# Fitting a minibinder to an Accumulibacter protein

An arginine stands out on this target's binding surface, a positive charge on a strand beside a spread of leucines, isoleucines and phenylalanines. The target is a polyhydroxyalkanoic acid system family protein from Candidatus Accumulibacter, or possibly one domain of it.

Target sequence: MSDIIIRRQHGKSLAEARASAEHMASELNEEFDLSYHWDGDVMRFKRPGVAGDLSVDDQQVALNIRLGFLLFALKPTIEREIHRFFDENFPS

Starting binder: DRRRRRRRKIRRLRRKVPEYLGRLRDTIYDWVRRIFRRIRKRRRDDDDDDDDDDDDIEELVEDIVEMVLDVIRFLLYIMAYIRYMLEDPDDD

Predicted structure:
Amino acid sequence: MSDIIIRRQHGKSLAEARASAEHMASELNEEFDLSYHWDGDVMRFKRPGVAGDLSVDDQQVALNIRLGFLLFALKPTIEREIHRFFDENFPS
Amino acid sequence: DRRRRRRRKIRRLRRKVPEYLGRLRDTIYDWVRRIFRRIRKRRRDDDDDDDDDDDDIEELVEDIVEMVLDVIRFLLYIMAYIRYMLEDPDDD
Repeated sequence: MSDIIIRRQHGKSLAEARASAEHMASELNEEFDLSYHWDGDVMRFKRPGVAGDLSVDDQQVALNIRLGFLLFALKPTIEREIHRFFDENFPS
Repeated sequence: DRRRRRRRKIRRLRRKVPEYLGRLRDTIYDWVRRIFRRIRKRRRDDDDDDDDDDDDIEELVEDIVEMVLDVIRFLLYIMAYIRYMLEDPDDD
């Protein structure tokens, strides 16, 4: 069951979106000990405390994140603080 | 140009995230301690371990807080990357 779901249009070709996702994954692997692999056009990833997948097609990406059970009690706080951070620093 | 604006947004993110996590630390610490205390009370048959080592408990709590903050940092980064590196509209 996904705890956080994000869908965004990317405005790229599938090949470009796929390459951008791979670049992102490699940076996250270096910084956050993230492991990942591709299953077709779905990237599956995990790190301590978090697992998920990123689906890529020719129009959008869909991110699904699952939090570890230890974080379950903190999920509402995590979601609120993420919202607050982006609202304060990166208004759309 | 868009690539220059994107680099500025990522640089702002990298500056703002540590400041935000620093302010959030006490909140997360309180949440972790409340969860830990709730688990102990749920056992009912209080072991009556006199406070045989609050330092060990505090070290465990601090380790968990660091893990939670790192998960939040990861979530902020991956969401920003999706927003700015994968979501960019076609530029002129």

That arginine is the target's Arg47. The 92-residue binder meets the site with two helices, the second supplying most of the hydrophobic contact. Each candidate makes one mutation in the incumbent, the best design so far, and is compared with it. All structures and binding changes here come from a computational model's assessment of predicted interfaces, not from measurement.

## Aspartate 91 to asparagine

The binder's Asp91 lies in the tail after the second helix and has no steady contact with the target. With asparagine there, predicted binding is about the same. Asn91 also stays clear of the target, so the lost charge probably has little to act on. The starting design remains the incumbent.

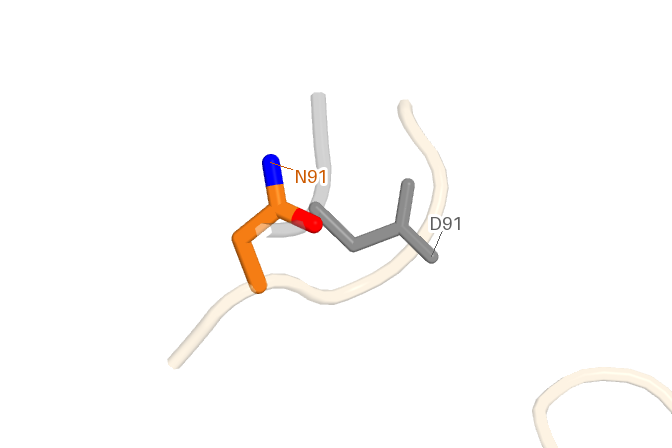
Aspartate 91 to asparagine, with the old side chain in gray and the new in orange; target residues, blue in these close-ups, are too distant to be drawn here. In every panel, a dashed line is a polar contact in that particular model; only those that persist from model to model count as bonds in the text.

## Tyrosine 77 to histidine

On the binder's second helix, Tyr77 rests against the target's Glu31 and Phe32. Histidine is predicted to bind about equally well, and the incumbent stays. The smaller ring keeps Phe32 and gives up Glu31, which suggests that this contact with the glutamate adds little.

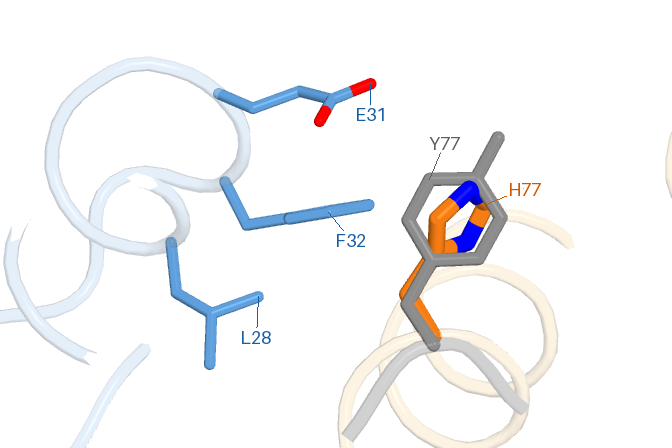
Tyrosine 77 to histidine, beside the target's Leu28, Glu31 and Phe32.

## Phenylalanine 74 to valine

The binder's Phe74, also on the second helix, nestles among the target's Leu28, Phe32, Leu34, Phe45, Arg47 and Val50. The change to valine is predicted to impair binding and is dropped.

Val74 reaches only Phe32 and Arg47, and the nearby salt bridge from the binder's Arg73 to the target's Glu31 disappears. Valine is hydrophobic, but it is probably too short to fill the space that the ring occupies.

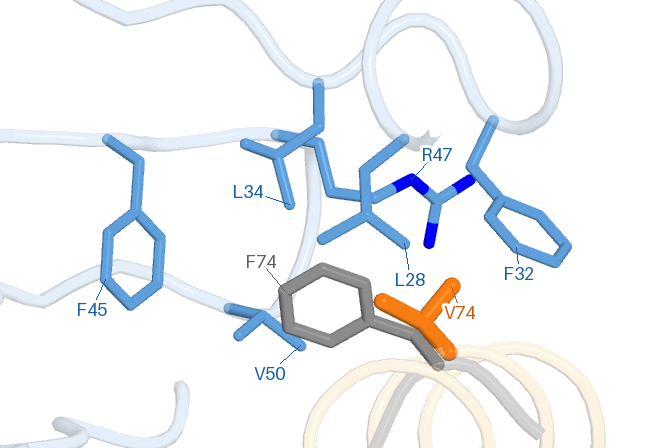
Phenylalanine 74 to valine, among the target's Leu28, Phe32, Leu34, Phe45, Arg47 and Val50.

## Tyrosine 77 to methionine

This candidate swaps the binder's Tyr77, with its contacts to the target's Glu31 and Phe32, for a flexible, nonaromatic side chain. By the model, it is no more or less likely to bind, so tyrosine stays. Like histidine, methionine touches only Phe32. Covering that target residue seems to be enough, with or without a ring.

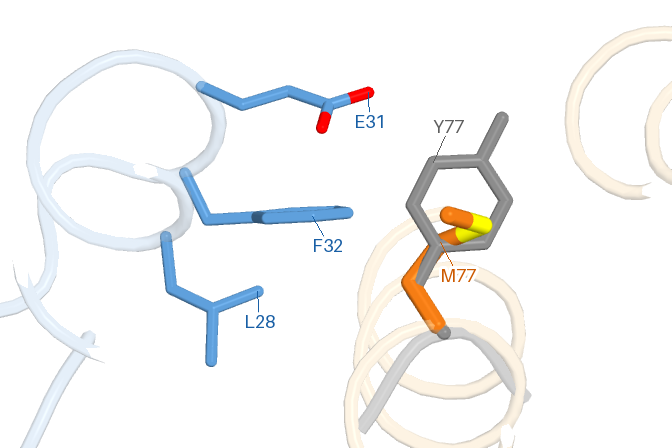
Tyrosine 77 to methionine, near the target's Leu28, Glu31 and Phe32.

## Lysine 16 to arginine

Lys16, on the binder's first helix, lies against the target's Phe85 and Asn89. Arginine leaves predicted binding essentially unchanged and is not adopted.

Arg16 keeps both contacts and adds a hydrogen bond to Asn89, while the binder's Arg12 loses its bond to that residue's backbone. Trading one bond for another may explain the tie.

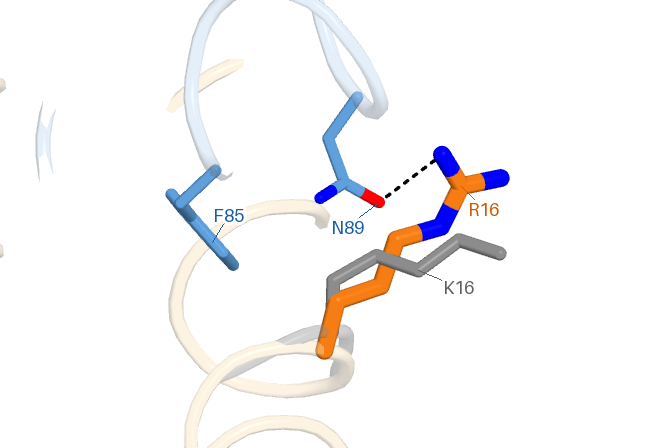
Lysine 16 to arginine, next to the target's Phe85 and Asn89.

## Isoleucine 64 to leucine

The binder's Ile64, on the second helix, just grazes the target's Leu70. The leucine version is predicted to bind much as before, and the incumbent holds. Leu64 has no steady target contact, but there was probably little to lose at this edge of the interface.

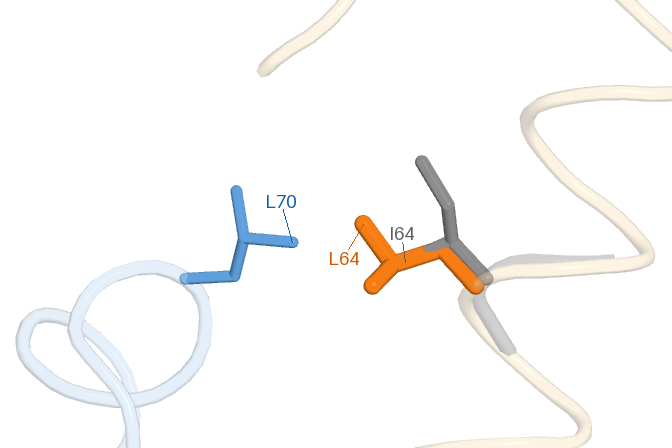
Isoleucine 64 to leucine, with the target's Leu70.

## Valine 71 to serine

Val71 of the binder's second helix makes hydrophobic contact with the target's Val50 and Leu71. With serine in its place, the candidate is predicted to bind better and becomes the incumbent.

Ser71 gives up Val50, keeps Leu71 and forms a hydrogen bond with the target's Arg47. A small hydroxyl-bearing side chain plausibly suits this border between hydrophobic surface and a charged group. Shifts elsewhere may contribute too, as the binder's Ile78 now touches the target's Phe45.

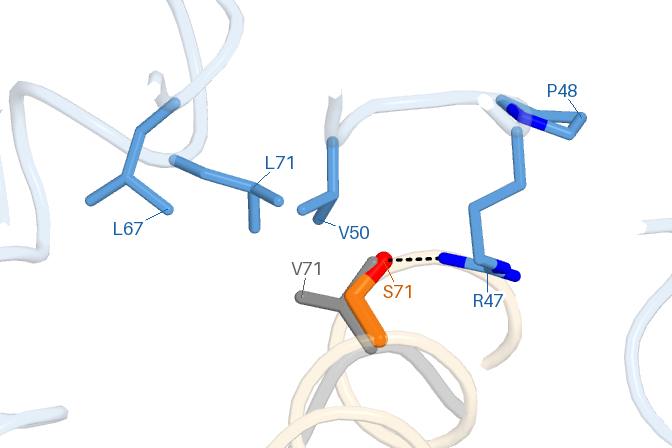
Valine 71 to serine, with the target's Arg47, Pro48, Val50, Leu67 and Leu71.

## Leucine 86 to histidine

Just past the second helix, the binder's Leu86 touches the target's Ser20 and Val61. Histidine makes no appreciable difference to predicted binding and is not kept.

His86 lies against the target's His10 instead, while the binder's Met85 picks up the target's Ala21 and Val61. The neighbor may be making up for what the leucine provided.

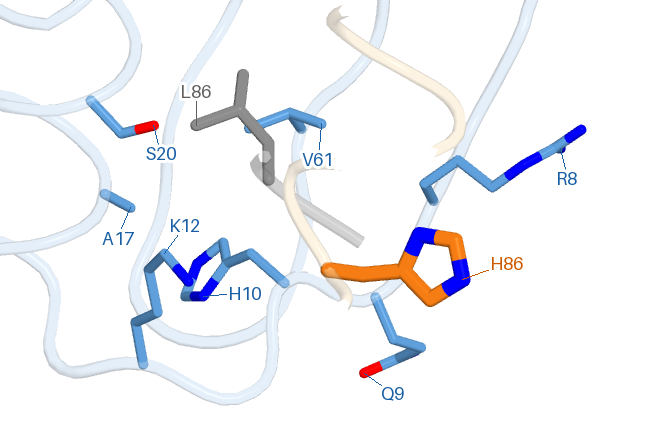
Leucine 86 to histidine, near the target's His10, Ser20 and Val61.

## Isoleucine 78 to valine

From the second helix, the binder's Ile78 reaches the target's Met24, Leu28, Phe45 and Leu63. Valine is only one carbon smaller. The model finds this candidate less likely to bind, so isoleucine stays.

Of those partners, Val78 retains only Leu63. The missing carbon probably leaves a gap in a closely fitted hydrophobic patch, much as shortening the binder's Phe74 appears to do.

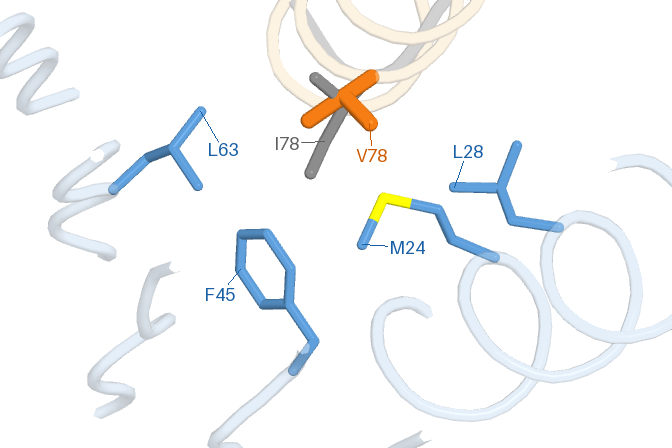
Isoleucine 78 to valine, among the target's Met24, Leu28, Phe45 and Leu63.

## Methionine 85 to tyrosine

Met85 ends the binder's second helix and hydrogen bonds through its backbone to the target's Lys12. Predicted binding with tyrosine is about level with the incumbent, which carries on.

The new ring lies against the target's His23, Met24 and Glu27. However, the binder's Ile78 loses the target's Met24, and the binder's Tyr81 loses its hydrogen bond to Glu27. The tyrosine seems to gain contact at its neighbors' expense.

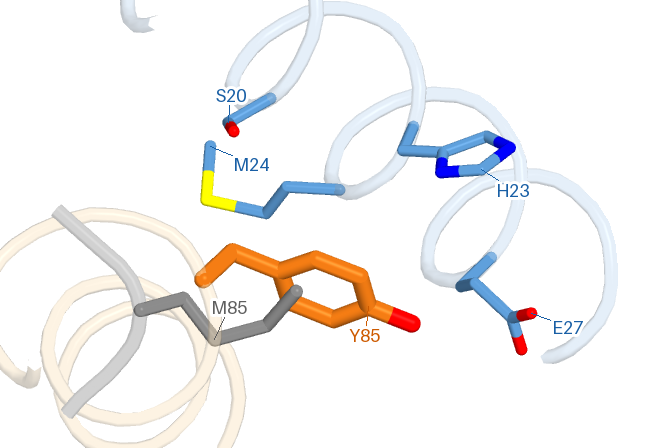
Methionine 85 to tyrosine, beside the target's Ser20, His23, Met24 and Glu27.

## Isoleucine 64 to leucine, with Ser71 present

In the current incumbent, the binder's Ile64 sits more fully against the target's Leu70. Leucine again has no clear effect on predicted binding and is left out. This time it keeps the Leu70 contact, suggesting that either branching pattern serves here.

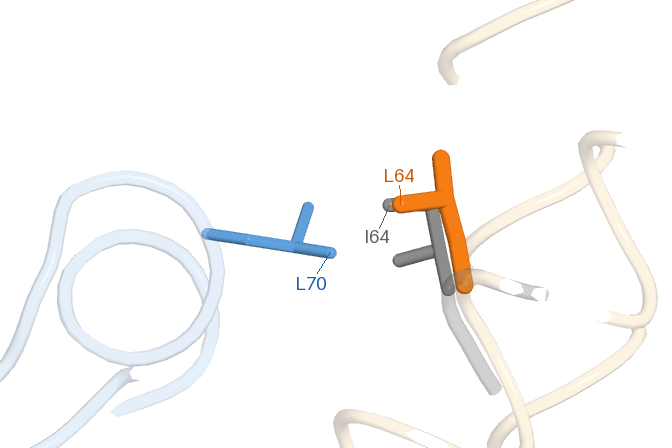
Isoleucine 64 to leucine in the Ser71 design, with the target's Leu70.

## Tyrosine 20 to phenylalanine

Tyr20, on the binder's first helix, rests on the target's Glu81 and Phe85 and hydrogen bonds to both the side chain and backbone of Glu81. Removing its hydroxyl is predicted to improve binding. The new incumbent carries Phe20 alongside Ser71.

Phe20 keeps the packing and loses the hydrogen bonds. Elsewhere, the binder's Ser71 gains a bond to the backbone of the target's Pro48, and the binder's Arg83 is no longer close to the like-charged target Arg8, though a salt bridge from the binder's Arg14 to the target's Glu31 goes. The contacts do not settle the cause. One possibility is that the hydroxyl's bonds did not repay the cost of taking it out of water.

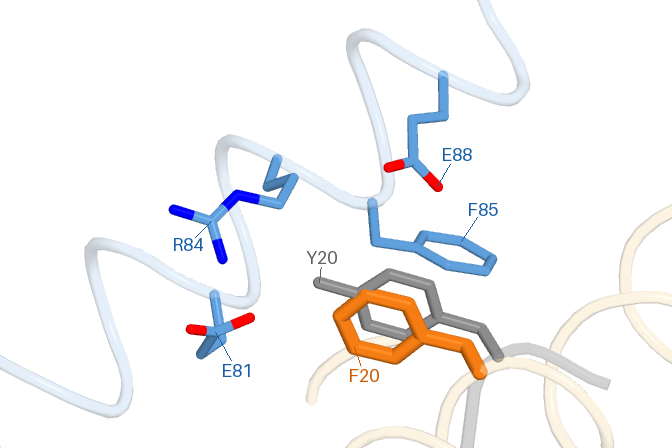
Tyrosine 20 to phenylalanine, with the target's Glu81, Arg84, Phe85 and Glu88.

## Serine 71 to phenylalanine

The binder's Ser71 now hydrogen bonds to the target's Arg47 and the backbone of Pro48, and touches the target's Leu71. With phenylalanine there, the candidate is predicted to bind far worse. Serine is retained.

Phe71 finds hydrophobic partners in the target's Val50, Ile65, Leu67 and Ile78, but both hydrogen bonds vanish, and the binder's Leu75 loses Val50. The ring may be crowding its neighbor as well as leaving polar groups without a partner. Across serine, valine and phenylalanine, predicted binding falls as this side chain grows larger and more hydrophobic.

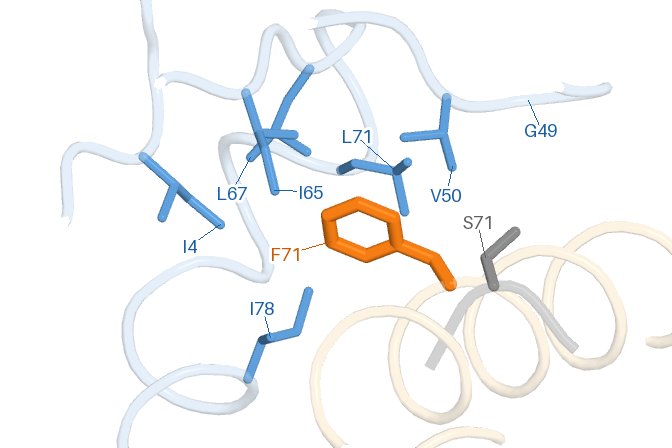
Serine 71 to phenylalanine, among the target's Val50, Ile65, Leu67, Leu71 and Ile78.

## Glycine 22 to glutamate

Gly22 sits in the binder's first helix without any steady target contact. The glutamate candidate is about as likely to bind, by the model, and the incumbent stands. Glutamate generally favors helices more than glycine does, but it finds no target partner here, which probably limits its influence.

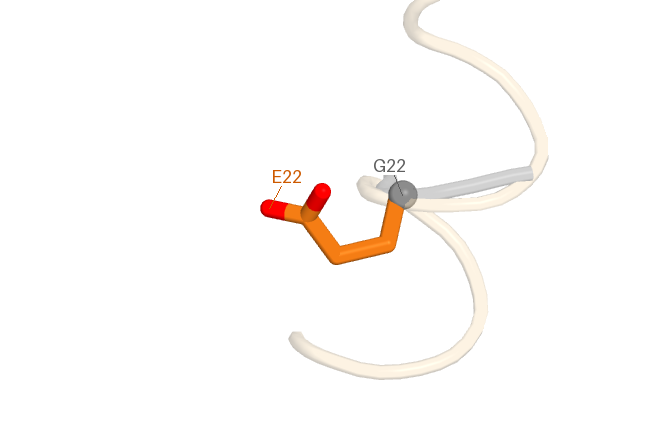
Glycine 22 to glutamate, with no target residue near enough to be drawn.

## Tyrosine 84 to valine

Near the end of the second helix, the binder's Tyr84 lies against the target's Phe86 and Phe90. Valine is predicted to bind worse and is discarded.

Val84 only brushes Phe90, and the binder's Ile82 loses the target's Met24 and Leu54. A broad ring probably covers the target's aromatic surface in a way that a short, branched side chain cannot.

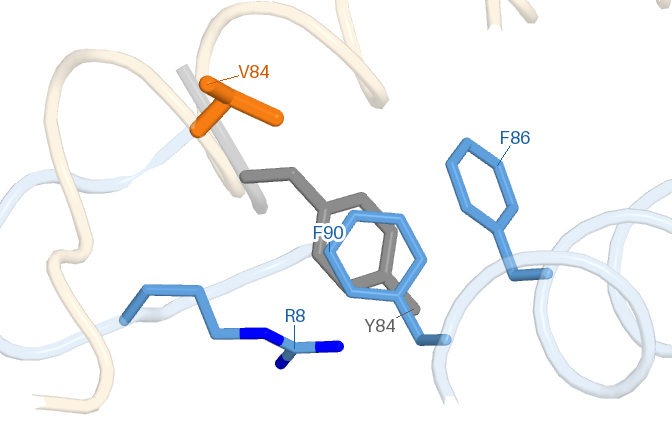
Tyrosine 84 to valine, near the target's Arg8, Phe86 and Phe90.

## Lysine 9 to tyrosine

Early in the first helix, the binder's Lys9 touches the target's Phe90. Tyrosine neither improves nor impairs predicted binding appreciably, so lysine stays. Tyr9 meets the same phenylalanine, and from this side a ring apparently offers little over lysine's long carbon chain.

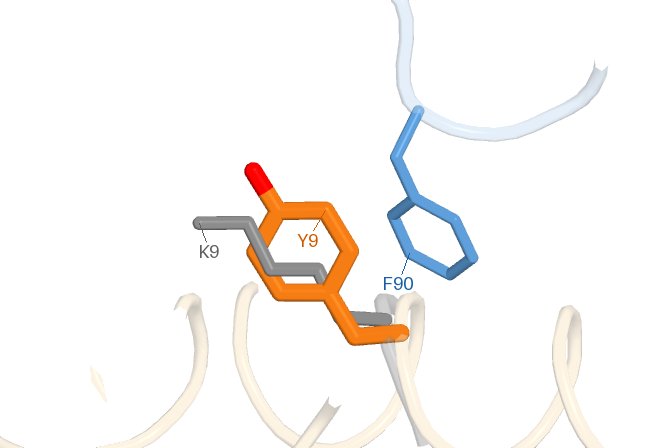
Lysine 9 to tyrosine, beside the target's Phe90.

## Tryptophan 31 to glutamine

Trp31, on the binder's first helix, leans on the target's Leu74 and Thr77. The model rates the glutamine candidate more likely to bind, and it takes over as the incumbent.

Gln31 keeps both contacts and adds a hydrogen bond to Thr77, while the binder's Arg12 regains the target's Phe90. A slimmer side chain with a polar tip probably matches this partly polar surface better than a bulky ring does.

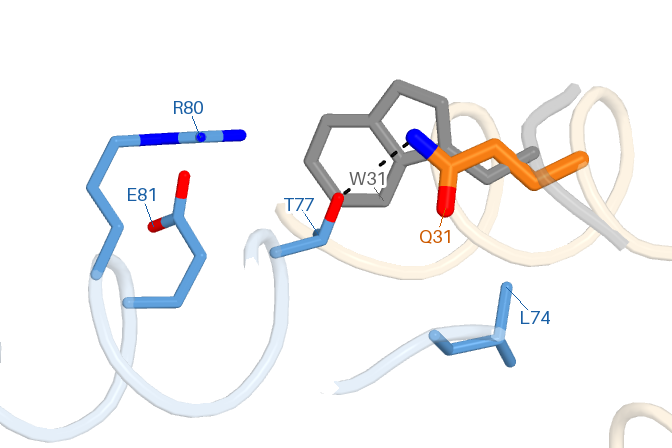
Tryptophan 31 to glutamine, with the target's Leu74, Thr77, Arg80 and Glu81.

## The resulting design

The best design carries three mutations: valine 71 to serine, tyrosine 20 to phenylalanine and tryptophan 31 to glutamine. It is predicted to bind far better than the starting binder, and the model is confident in its interface.

Final binder: DRRRRRRRKIRRLRRKVPEFLGRLRDTIYDQVRRIFRRIRKRRRDDDDDDDDDDDDIEELVEDIVEMVLDSIRFLLYIMAYIRYMLEDPDDD

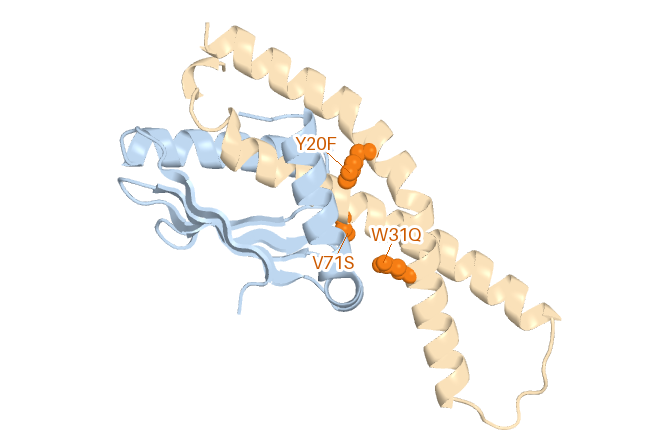
The final complex, with the target in pale blue, the binder in pale orange and the side chains that differ from the start as orange spheres.

## What this target wants

The predictions favor a well-filled hydrophobic core along the binder's second helix. That means a large ring at position 74 for the pocket around the target's Leu28, Phe32 and Phe45, isoleucine's reach at 78, and an aromatic side chain at 84 against the target's Phe86 and Phe90. The binder's Leu75, Leu76 and Met79 extend this core, and its Asp70 and Arg73 form salt bridges with the target's Arg47 and Glu31, though none of these is tested by mutation.

Around that core, the model prefers a small hydrogen-bonding residue at binder position 71, facing the target's Arg47 and Pro48. On the first helix, it favors glutamine at 31 by the target's Thr77, and a ring without a hydroxyl at 20 against the target's Glu81 and Phe85. Binder positions 9, 16, 22, 64, 77, 85, 86 and 91 tolerate the substitutions tried. The changes to avoid, by these predictions, are shrinking binder residue 74, 78 or 84 to valine and, above all, putting a bulky hydrophobic ring at 71.